Designing a minibinder against a transglycosylase SLT domain-containing protein

The target is a transglycosylase SLT domain-containing protein from Rhodobacterales.

Target sequence: MRKLIVKWANYYDVPVALVQRQIIRESTHRPYARNGPYYGLMQILPATARTMGFRGKPSDLLDADTNLQYAVKYLRGAWLLSDGDHATAVKWYSRGYYYEAKRRGMLKETGLVS

Starting binder sequence: MRLSKKELKKILSEELKAFVKKENGKVTELDGVHFLLMKFQEILRKMYMDEDYSEDDHFYDEETGEELSNDEVNELYENGDYKEIIKKELNQ

Here is the predicted structure of the unmutated complex.
Amino acid sequence: MRKLIVKWANYYDVPVALVQRQIIRESTHRPYARNGPYYGLMQILPATARTMGFRGKPSDLLDADTNLQYAVKYLRGAWLLSDGDHATAVKWYSRGYYYEAKRRGMLKETGLVS
Amino acid sequence: MRLSKKELKKILSEELKAFVKKENGKVTELDGVHFLLMKFQEILRKMYMDEDYSEDDHFYDEETGEELSNDEVNELYENGDYKEIIKKELNQ
């Protein structure tokens, strides 16, 4: 678990502590967690994961490595818009941040456009 | 809370229509897709992830009265009702 968290946090340059905080908030470290249509460690919607490049079936998001690959990418975008505040990043992750990224001219940096 | 497919479509359509007016029609298709995803996510988090979550909170099919499965809920966004909303509200 920790090895995968550090792997994807470092890959996307997101503070490990922020990823850990988000996992605790979303699933309490349970990779098989389901709350309605939400999946896995970071409780990501399949549609949101697809905006980050996910091409698999929704149940693949119950795999910890797969979940973190796409959910930490999404958290990276939230983090970039958070001005160094972890609580703000948590809010952006749950609300969505397309229009904030657009307003700041950061759609490419947050991965919302190629 | 219970929300039908028809009610969800109406909520999303009205929200996008209001947003397009606010932006003086300067809303691209990509803008519309992300707007609807954000609104869909907002509704879903209130229904499934909020501190007031209840197992009675669900989506249902108004024609059969049956609760939608989680896969069916995810398919609402992916399988085209929101694409019709985008076409309608963005002159398509």
């Amino acid at each position: 678990m920790r090895k995968l968290i550090v792997k994807w946090a470092n890959y996307y340059d997101v503070p490990v502590a922020l990823v850990q905080r988000q996992i605790i908030r979303e699933s309490t470290h349970r990779p098989y967690a389901r709350n309605g249509p939400y999946y896995g460690l970071m409780q990501i919607l399949p549609a949101t994961a697809r905006t980050m490049g996910f091409r698999g079936k929704p149940s693949d998001l119950l795999d910890a490595d797969t979940n973190l690959q796409y959910a930490v990418k999404y958290l990276r975008g939230a983090w970039l818009l958070s001005d160094g505040d972890h609580a703000t990043a948590v809010k952006w992750y749950s609300r969505g941040y397309y229009y904030e990224a657009k307003r700041r001219g950061m759609l490419k940096e947050t991965g919302l456009v190629s | 809370m219970r929300l039908s497919k028809k009610e969800l479509k109406k909520i999303l359509s009205e929200e996008l229509k209001a947003f397009v007016k606010k932006e003086n029609g300067k809303v691209t298709e990509l803008d519309g897709v992300h707007f609807l995803l954000m609104k869909f996510q907002e509704i879903l988090r209130k229904m499934y992830m909020d501190e007031d979550y209840s197992e009675d909170d669900h989506f249902y099919d108004e024609e059969t009265g049956e609760e939608l499965s989680n896969d069916e809920v995810n398919e609402l966004y992916e399988n085209g009702d929101y694409k019709e909303i985008i076409k309608k509200e963005l002159n398509q």

All structures and binding outcomes here are computed predictions, and none has been measured.

Problem: Where does the Y48R and Y77T variant land relative to its parent, the starting design?

Solution: On par in predicted binding, so the parent stays. The binder's Tyr48 lies against target Asn35, Gly36 and Pro37, and its Tyr77 against target Ala47. Their replacements only graze the target, which suggests that neither ring is essential.

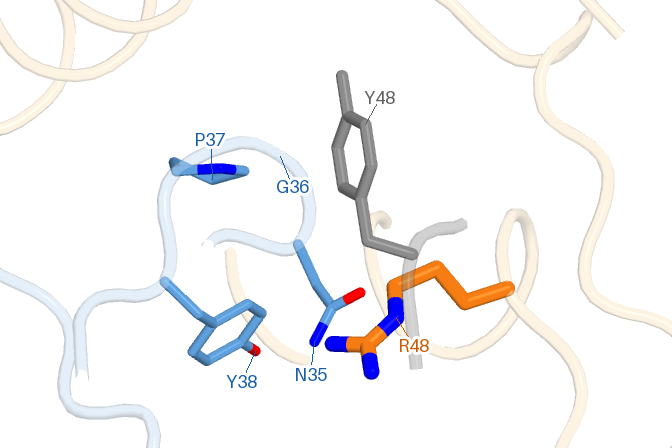
Y48R, with the old side chain gray, the new one orange, and target Asn35, Gly36, Pro37 and Tyr38 blue. Each close-up shows one of several predicted models, with close polar atoms joined by dashes; the text follows the consensus of the predictions, so the two can differ.

Problem: Does the F19L and D31E variant outperform the parent?

Solution: No, they are predicted to perform alike, and neither mutation is kept. Binder Leu19 hardly reaches target Tyr99, where phenylalanine rested. Binder Glu31 gives up aspartate's hydrogen bond to target Tyr98 and salt bridge with Lys102, but leans on Tyr99 and Lys102, which may compensate.

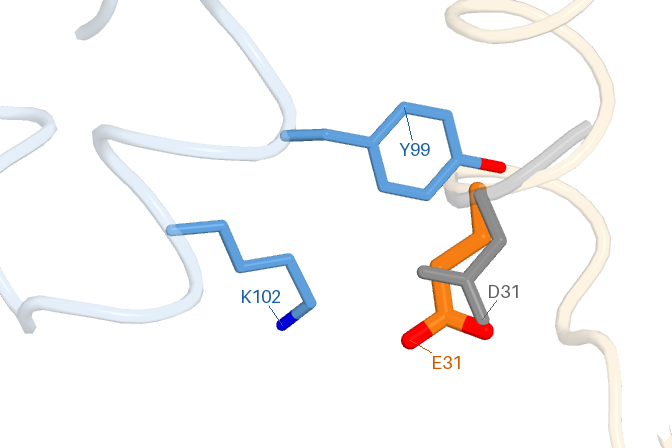
D31E near target Tyr99 and Lys102, with the old binder laid onto the new pose.

Problem: Do L44K and E78D improve binding?

Solution: No, predicted binding is far worse, and the parent stays. The variant cannot be placed reliably, so only the old contacts offer clues. Lysine may put a charge where binder Leu44 nestles against target Pro37, Tyr38 and Leu45, while shortening binder Glu78 may strain its salt bridge with target Arg50.

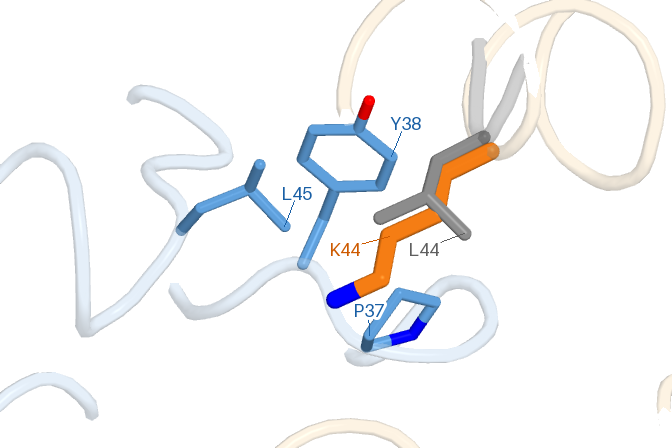
L44K beside target Pro37, Tyr38 and Leu45.

Problem: Would L37T and V73K make the binder better?

Solution: Probably not; it looks far worse in prediction and is dropped. In the parent, binder Leu37 touches target Ala47, and binder Val73 touches target Pro37. More polar side chains may spoil these nonpolar contacts, but the variant has no dependable pose to confirm this.

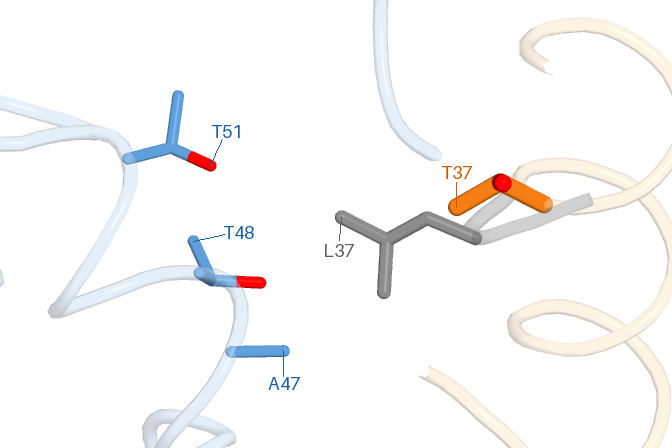
L37T beside target Ala47, Thr48 and Thr51.

Problem: What consequence do H34Y and M49L have for binding?

Solution: Predicted binding becomes stronger, and this variant is the new parent. Binder Tyr34 keeps histidine's contact with target Tyr98, leaves Thr51 and adds a hydrogen bond to the Leu112 backbone. Binder Leu49 meets target Asn35, Tyr38 and Gln43, as methionine did. Tyrosine's longer reach is a plausible cause, though the trial does not separate the mutations.

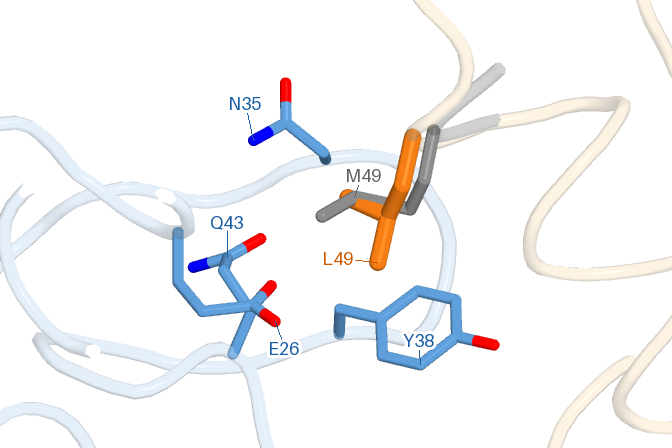
M49L among target Glu26, Asn35, Tyr38 and Gln43.

Problem: In which direction do R45Q and N70S push binding?

Solution: Nowhere; predicted binding stays put, as does the parent. Binder Gln45 loses arginine's salt bridge with target Glu26 and its contacts with Tyr38, but hydrogen-bonds to the Ser94 backbone. Binder Ser70 preserves asparagine's bond to the target's Gly36 backbone. The salt bridge appears dispensable.

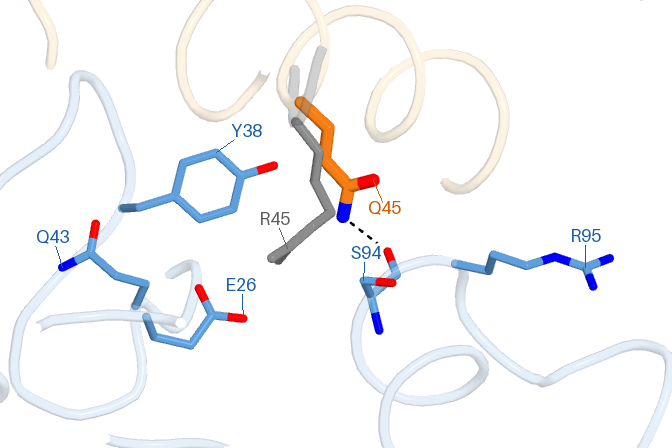
R45Q near target Glu26, Tyr38 and Ser94.

Problem: Where does the Y48H and Y53Q variant land relative to the parent?

Solution: Level with it in prediction, so neither mutation carries forward. Binder His48 loses tyrosine's hold on the target loop from Asn35 to Tyr38, and binder position 53 has no lasting contact either way. Again the Tyr48 ring seems optional, although contacts shifting elsewhere may offset its loss.

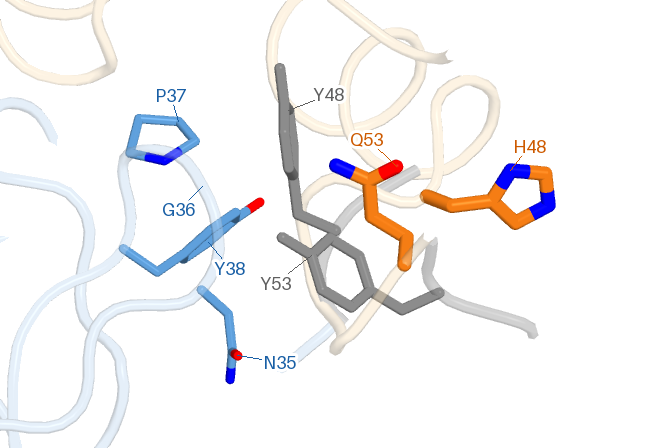
Y48H and Y53Q, shown with target Asn35, Gly36, Pro37 and Tyr38.

Problem: Does the R45L and N70Q variant outperform the parent?

Solution: No, it is predicted to underperform and is set aside. Binder Gln70 trades a hydrogen bond to the target's Gly36 backbone for one to Arg34. Binder Leu45 touches only target Ser94 and, unlike arginine or glutamine, has a side chain that cannot hydrogen-bond. That may matter in these polar surroundings, though either mutation could be responsible.

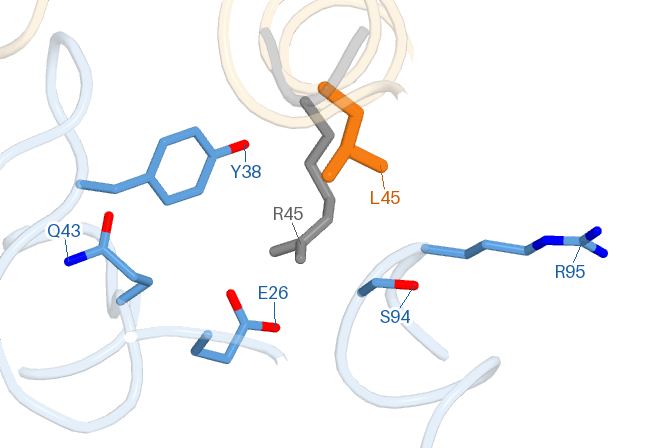
R45L near target Glu26, Tyr38 and Ser94.

Problem: Do Y34L and Q41M improve binding?

Solution: No, they make predicted binding far worse and are discarded. No reliable pose emerges. Leucine lacks the ring and hydroxyl that suit binder Tyr34 to target Tyr98 and the Leu112 backbone, while methionine removes the amide of binder Gln41 beside target Leu45. Either loss could contribute.

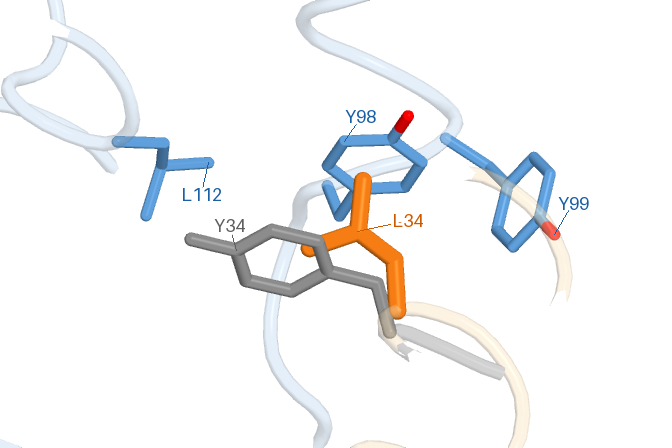
Y34L near target Tyr98, Tyr99 and Leu112, with the variant laid onto the parent's pose.

Problem: Would L37R and Y77E make the binder better?

Solution: Probably, yes: predicted binding improves, and the variant becomes the parent. Binder Leu37 has no stable contact by this stage, and arginine only brushes target Ala47, Thr48 and Thr51. Binder Glu77 retains tyrosine's contact with target Leu45 but not Ala47. These contacts do not explain the gain.

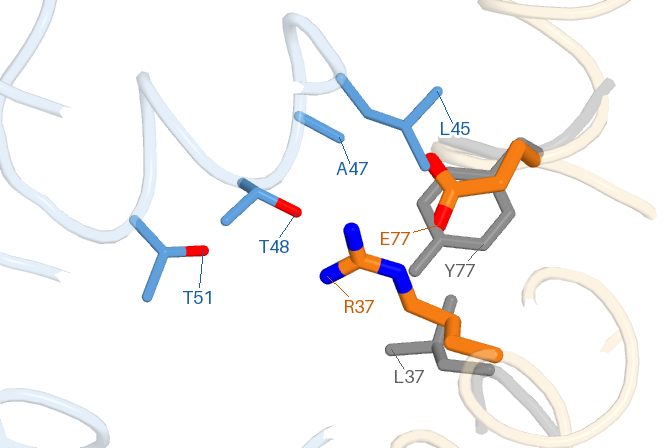
Y77E and L37R with target Leu45, Ala47, Thr48 and Thr51.

Problem: What consequence do M38Q and Q41E have for binding?

Solution: Binding is predicted to weaken, so the parent stays. Binder Gln38 still touches target Gly96 and adds a hydrogen bond to the Tyr98 backbone, while binder Glu41 remains against target Leu45. Perhaps the new bond does not repay the cost of taking more polar groups out of water.

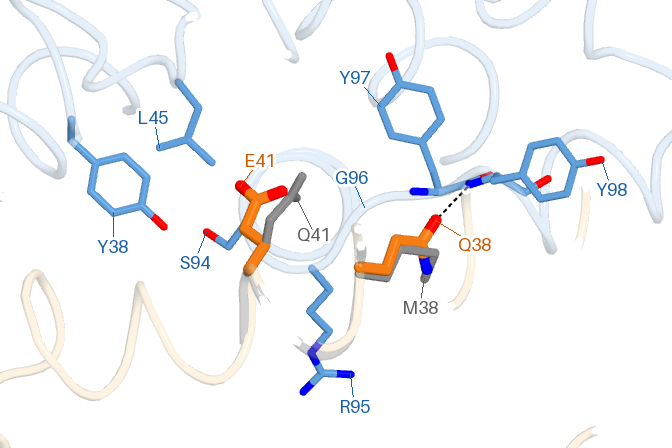
M38Q and Q41E with target Tyr38, Leu45, Gly96 and Tyr98.

Problem: In which direction do M38Q and N74L push binding?

Solution: Steeply downward in prediction, and both are dropped. Binder Leu74 keeps asparagine's contacts with target Pro37 and Pro46 but loses its hydrogen bond to the Pro37 backbone. Binder Gln38 stays on target Gly96, while the binder's Leu30 and Asp31 stop packing against target Tyr98. Two setbacks now involve M38Q, although neither isolates it.

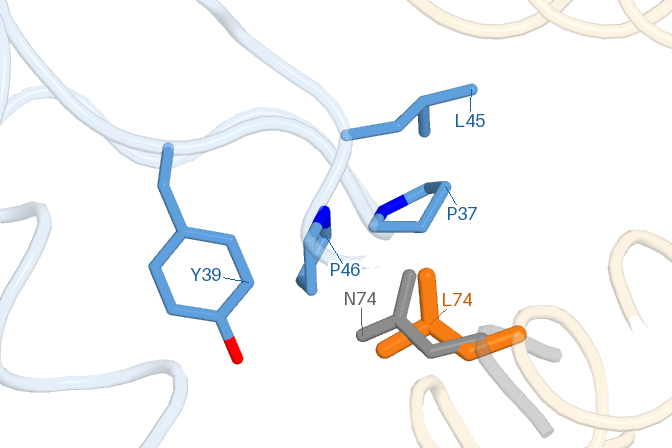
N74L beside target Pro37, Tyr39, Leu45 and Pro46.

Problem: Where does the Q41E and N74T variant land relative to the parent?

Solution: Far above it in predicted binding, and it takes over as parent. Binder Glu41 keeps its contact with target Leu45 and gains a hydrogen bond to Tyr38. Binder Thr74 leaves target Pro37 and Pro46 to hydrogen-bond with Arg34 and Tyr39 and rest against Pro58. Binder Arg37 also bonds to target Thr51 and the Ala47 backbone. This polar network probably helps. Since Q41E fared worse alongside M38Q, the accompanying mutation evidently matters.

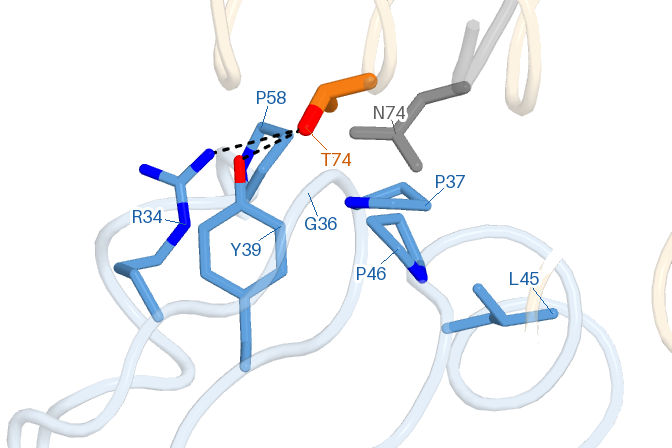
N74T among target Arg34, Pro37, Tyr39, Pro46 and Pro58.

Problem: Does the F19L and Y34L variant outperform the parent?

Solution: No, its predicted binding is far weaker, and the parent stays. Binder Leu19 loses touch with target Tyr99. Binder Leu34 still meets target Tyr98 but no longer reaches Leu112, and neighbouring contacts with Tyr98 and Tyr99 fall away. F19L was tolerated in an earlier pairing, so suspicion falls more on Y34L, without proof.

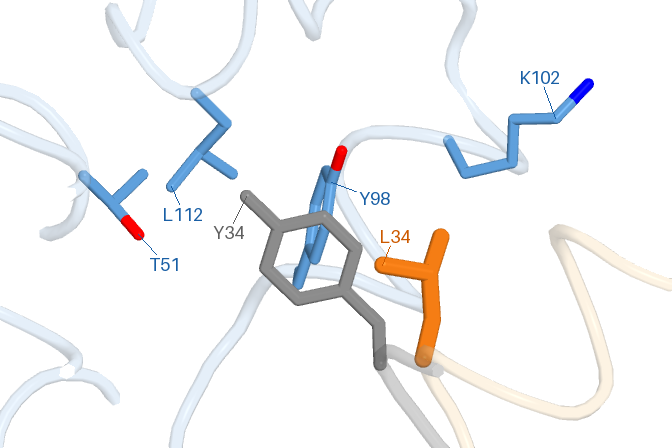
Y34L among target Thr51, Tyr98, Lys102 and Leu112.

Problem: Do F19Y and L44I improve binding?

Solution: No, they worsen predicted binding and are not kept. Binder Tyr19 still lies on target Tyr99, and binder Ile44 on target Pro37, Tyr38 and Leu45, so these contacts do not explain the decline. Altered shape may disturb their neighbours, as the binder's Asp31 and Tyr48 lose packing against target Tyr99 and Tyr38, respectively.

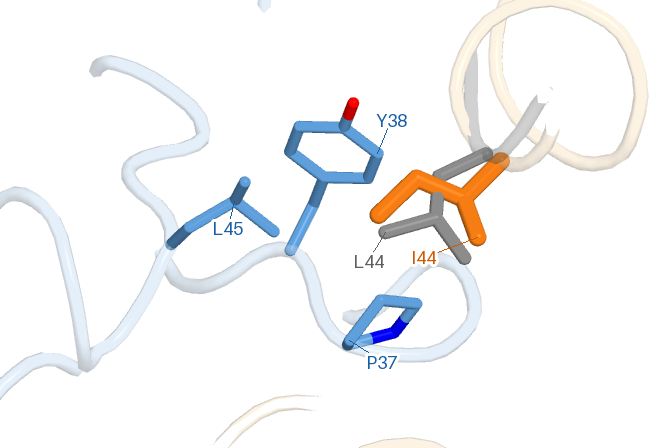
L44I beside target Pro37, Tyr38 and Leu45.

Problem: Would R37K and R45N make the binder better?

Solution: Probably not; the prediction is far worse, with no trustworthy pose, and the parent stays. Binder Arg37 hydrogen-bonds to target Ala47 and Thr51, and binder Arg45 links target Glu26, Tyr38 and Ser94. Lysine keeps the charge but lacks arginine's broad hydrogen-bonding head, and asparagine may be too short where glutamine sufficed.

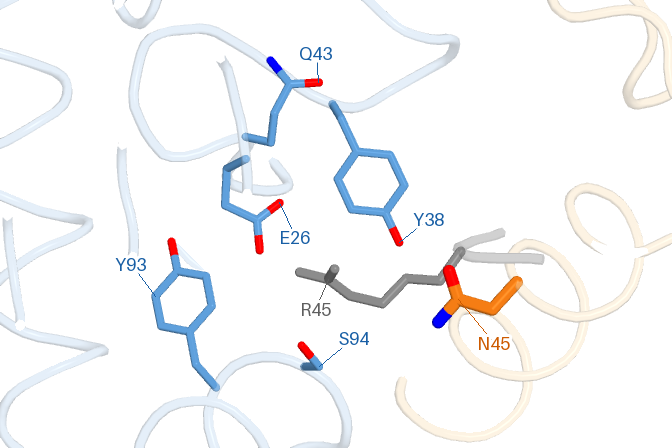
R45N near target Glu26, Tyr38 and Ser94, with the variant laid onto the parent's pose.

The best design carries H34Y, L37R, Q41E, M49L, N74T and Y77E. It is predicted to bind far better than the starting design, with a confidently modelled interface.

Final binder sequence: MRLSKKELKKILSEELKAFVKKENGKVTELDGVYFLRMKFEEILRKMYLDEDYSEDDHFYDEETGEELSNDEVTELEENGDYKEIIKKELNQ

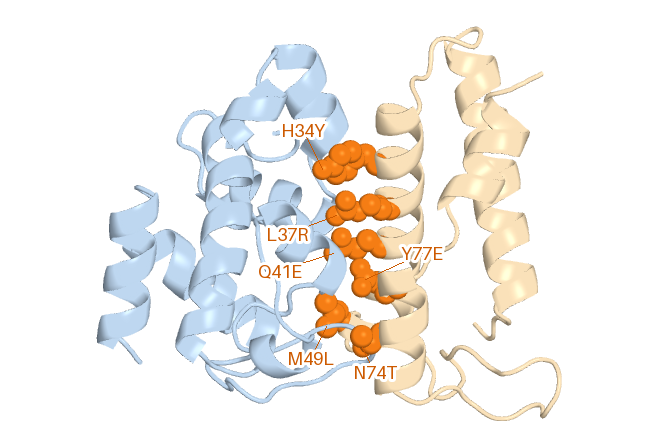
The final complex, with the target pale blue, the binder pale orange and side chains that differ from the start as orange spheres.

The predictions favor a binder whose second helix carries most of the interface, though paired mutations make each position's preference an inference. Around target Gly96, Tyr98, Tyr99 and Leu112, they favor aromatic and nonpolar side chains: the binder's Phe19, Met38 and Tyr34, the last also supplying a hydrogen bond. Against target Pro37, Tyr38 and Leu45, they favor the nonpolar patch of binder Leu44 and Val73.

Around that patch, they favor polar groups with suitable reach: binder Arg37 toward target Ala47 and Thr51, binder Glu41 toward target Tyr38, binder Thr74 toward target Arg34 and Tyr39, binder Glu78 toward target Arg50, and arginine or glutamine at binder position 45. Binder position 48 tolerates change. On the same predictions, the binder substitutions to avoid are leucine at 34 or 74, threonine or lysine at 37, glutamine at 38, lysine at 44 or 73, isoleucine at 44, and leucine or asparagine at 45.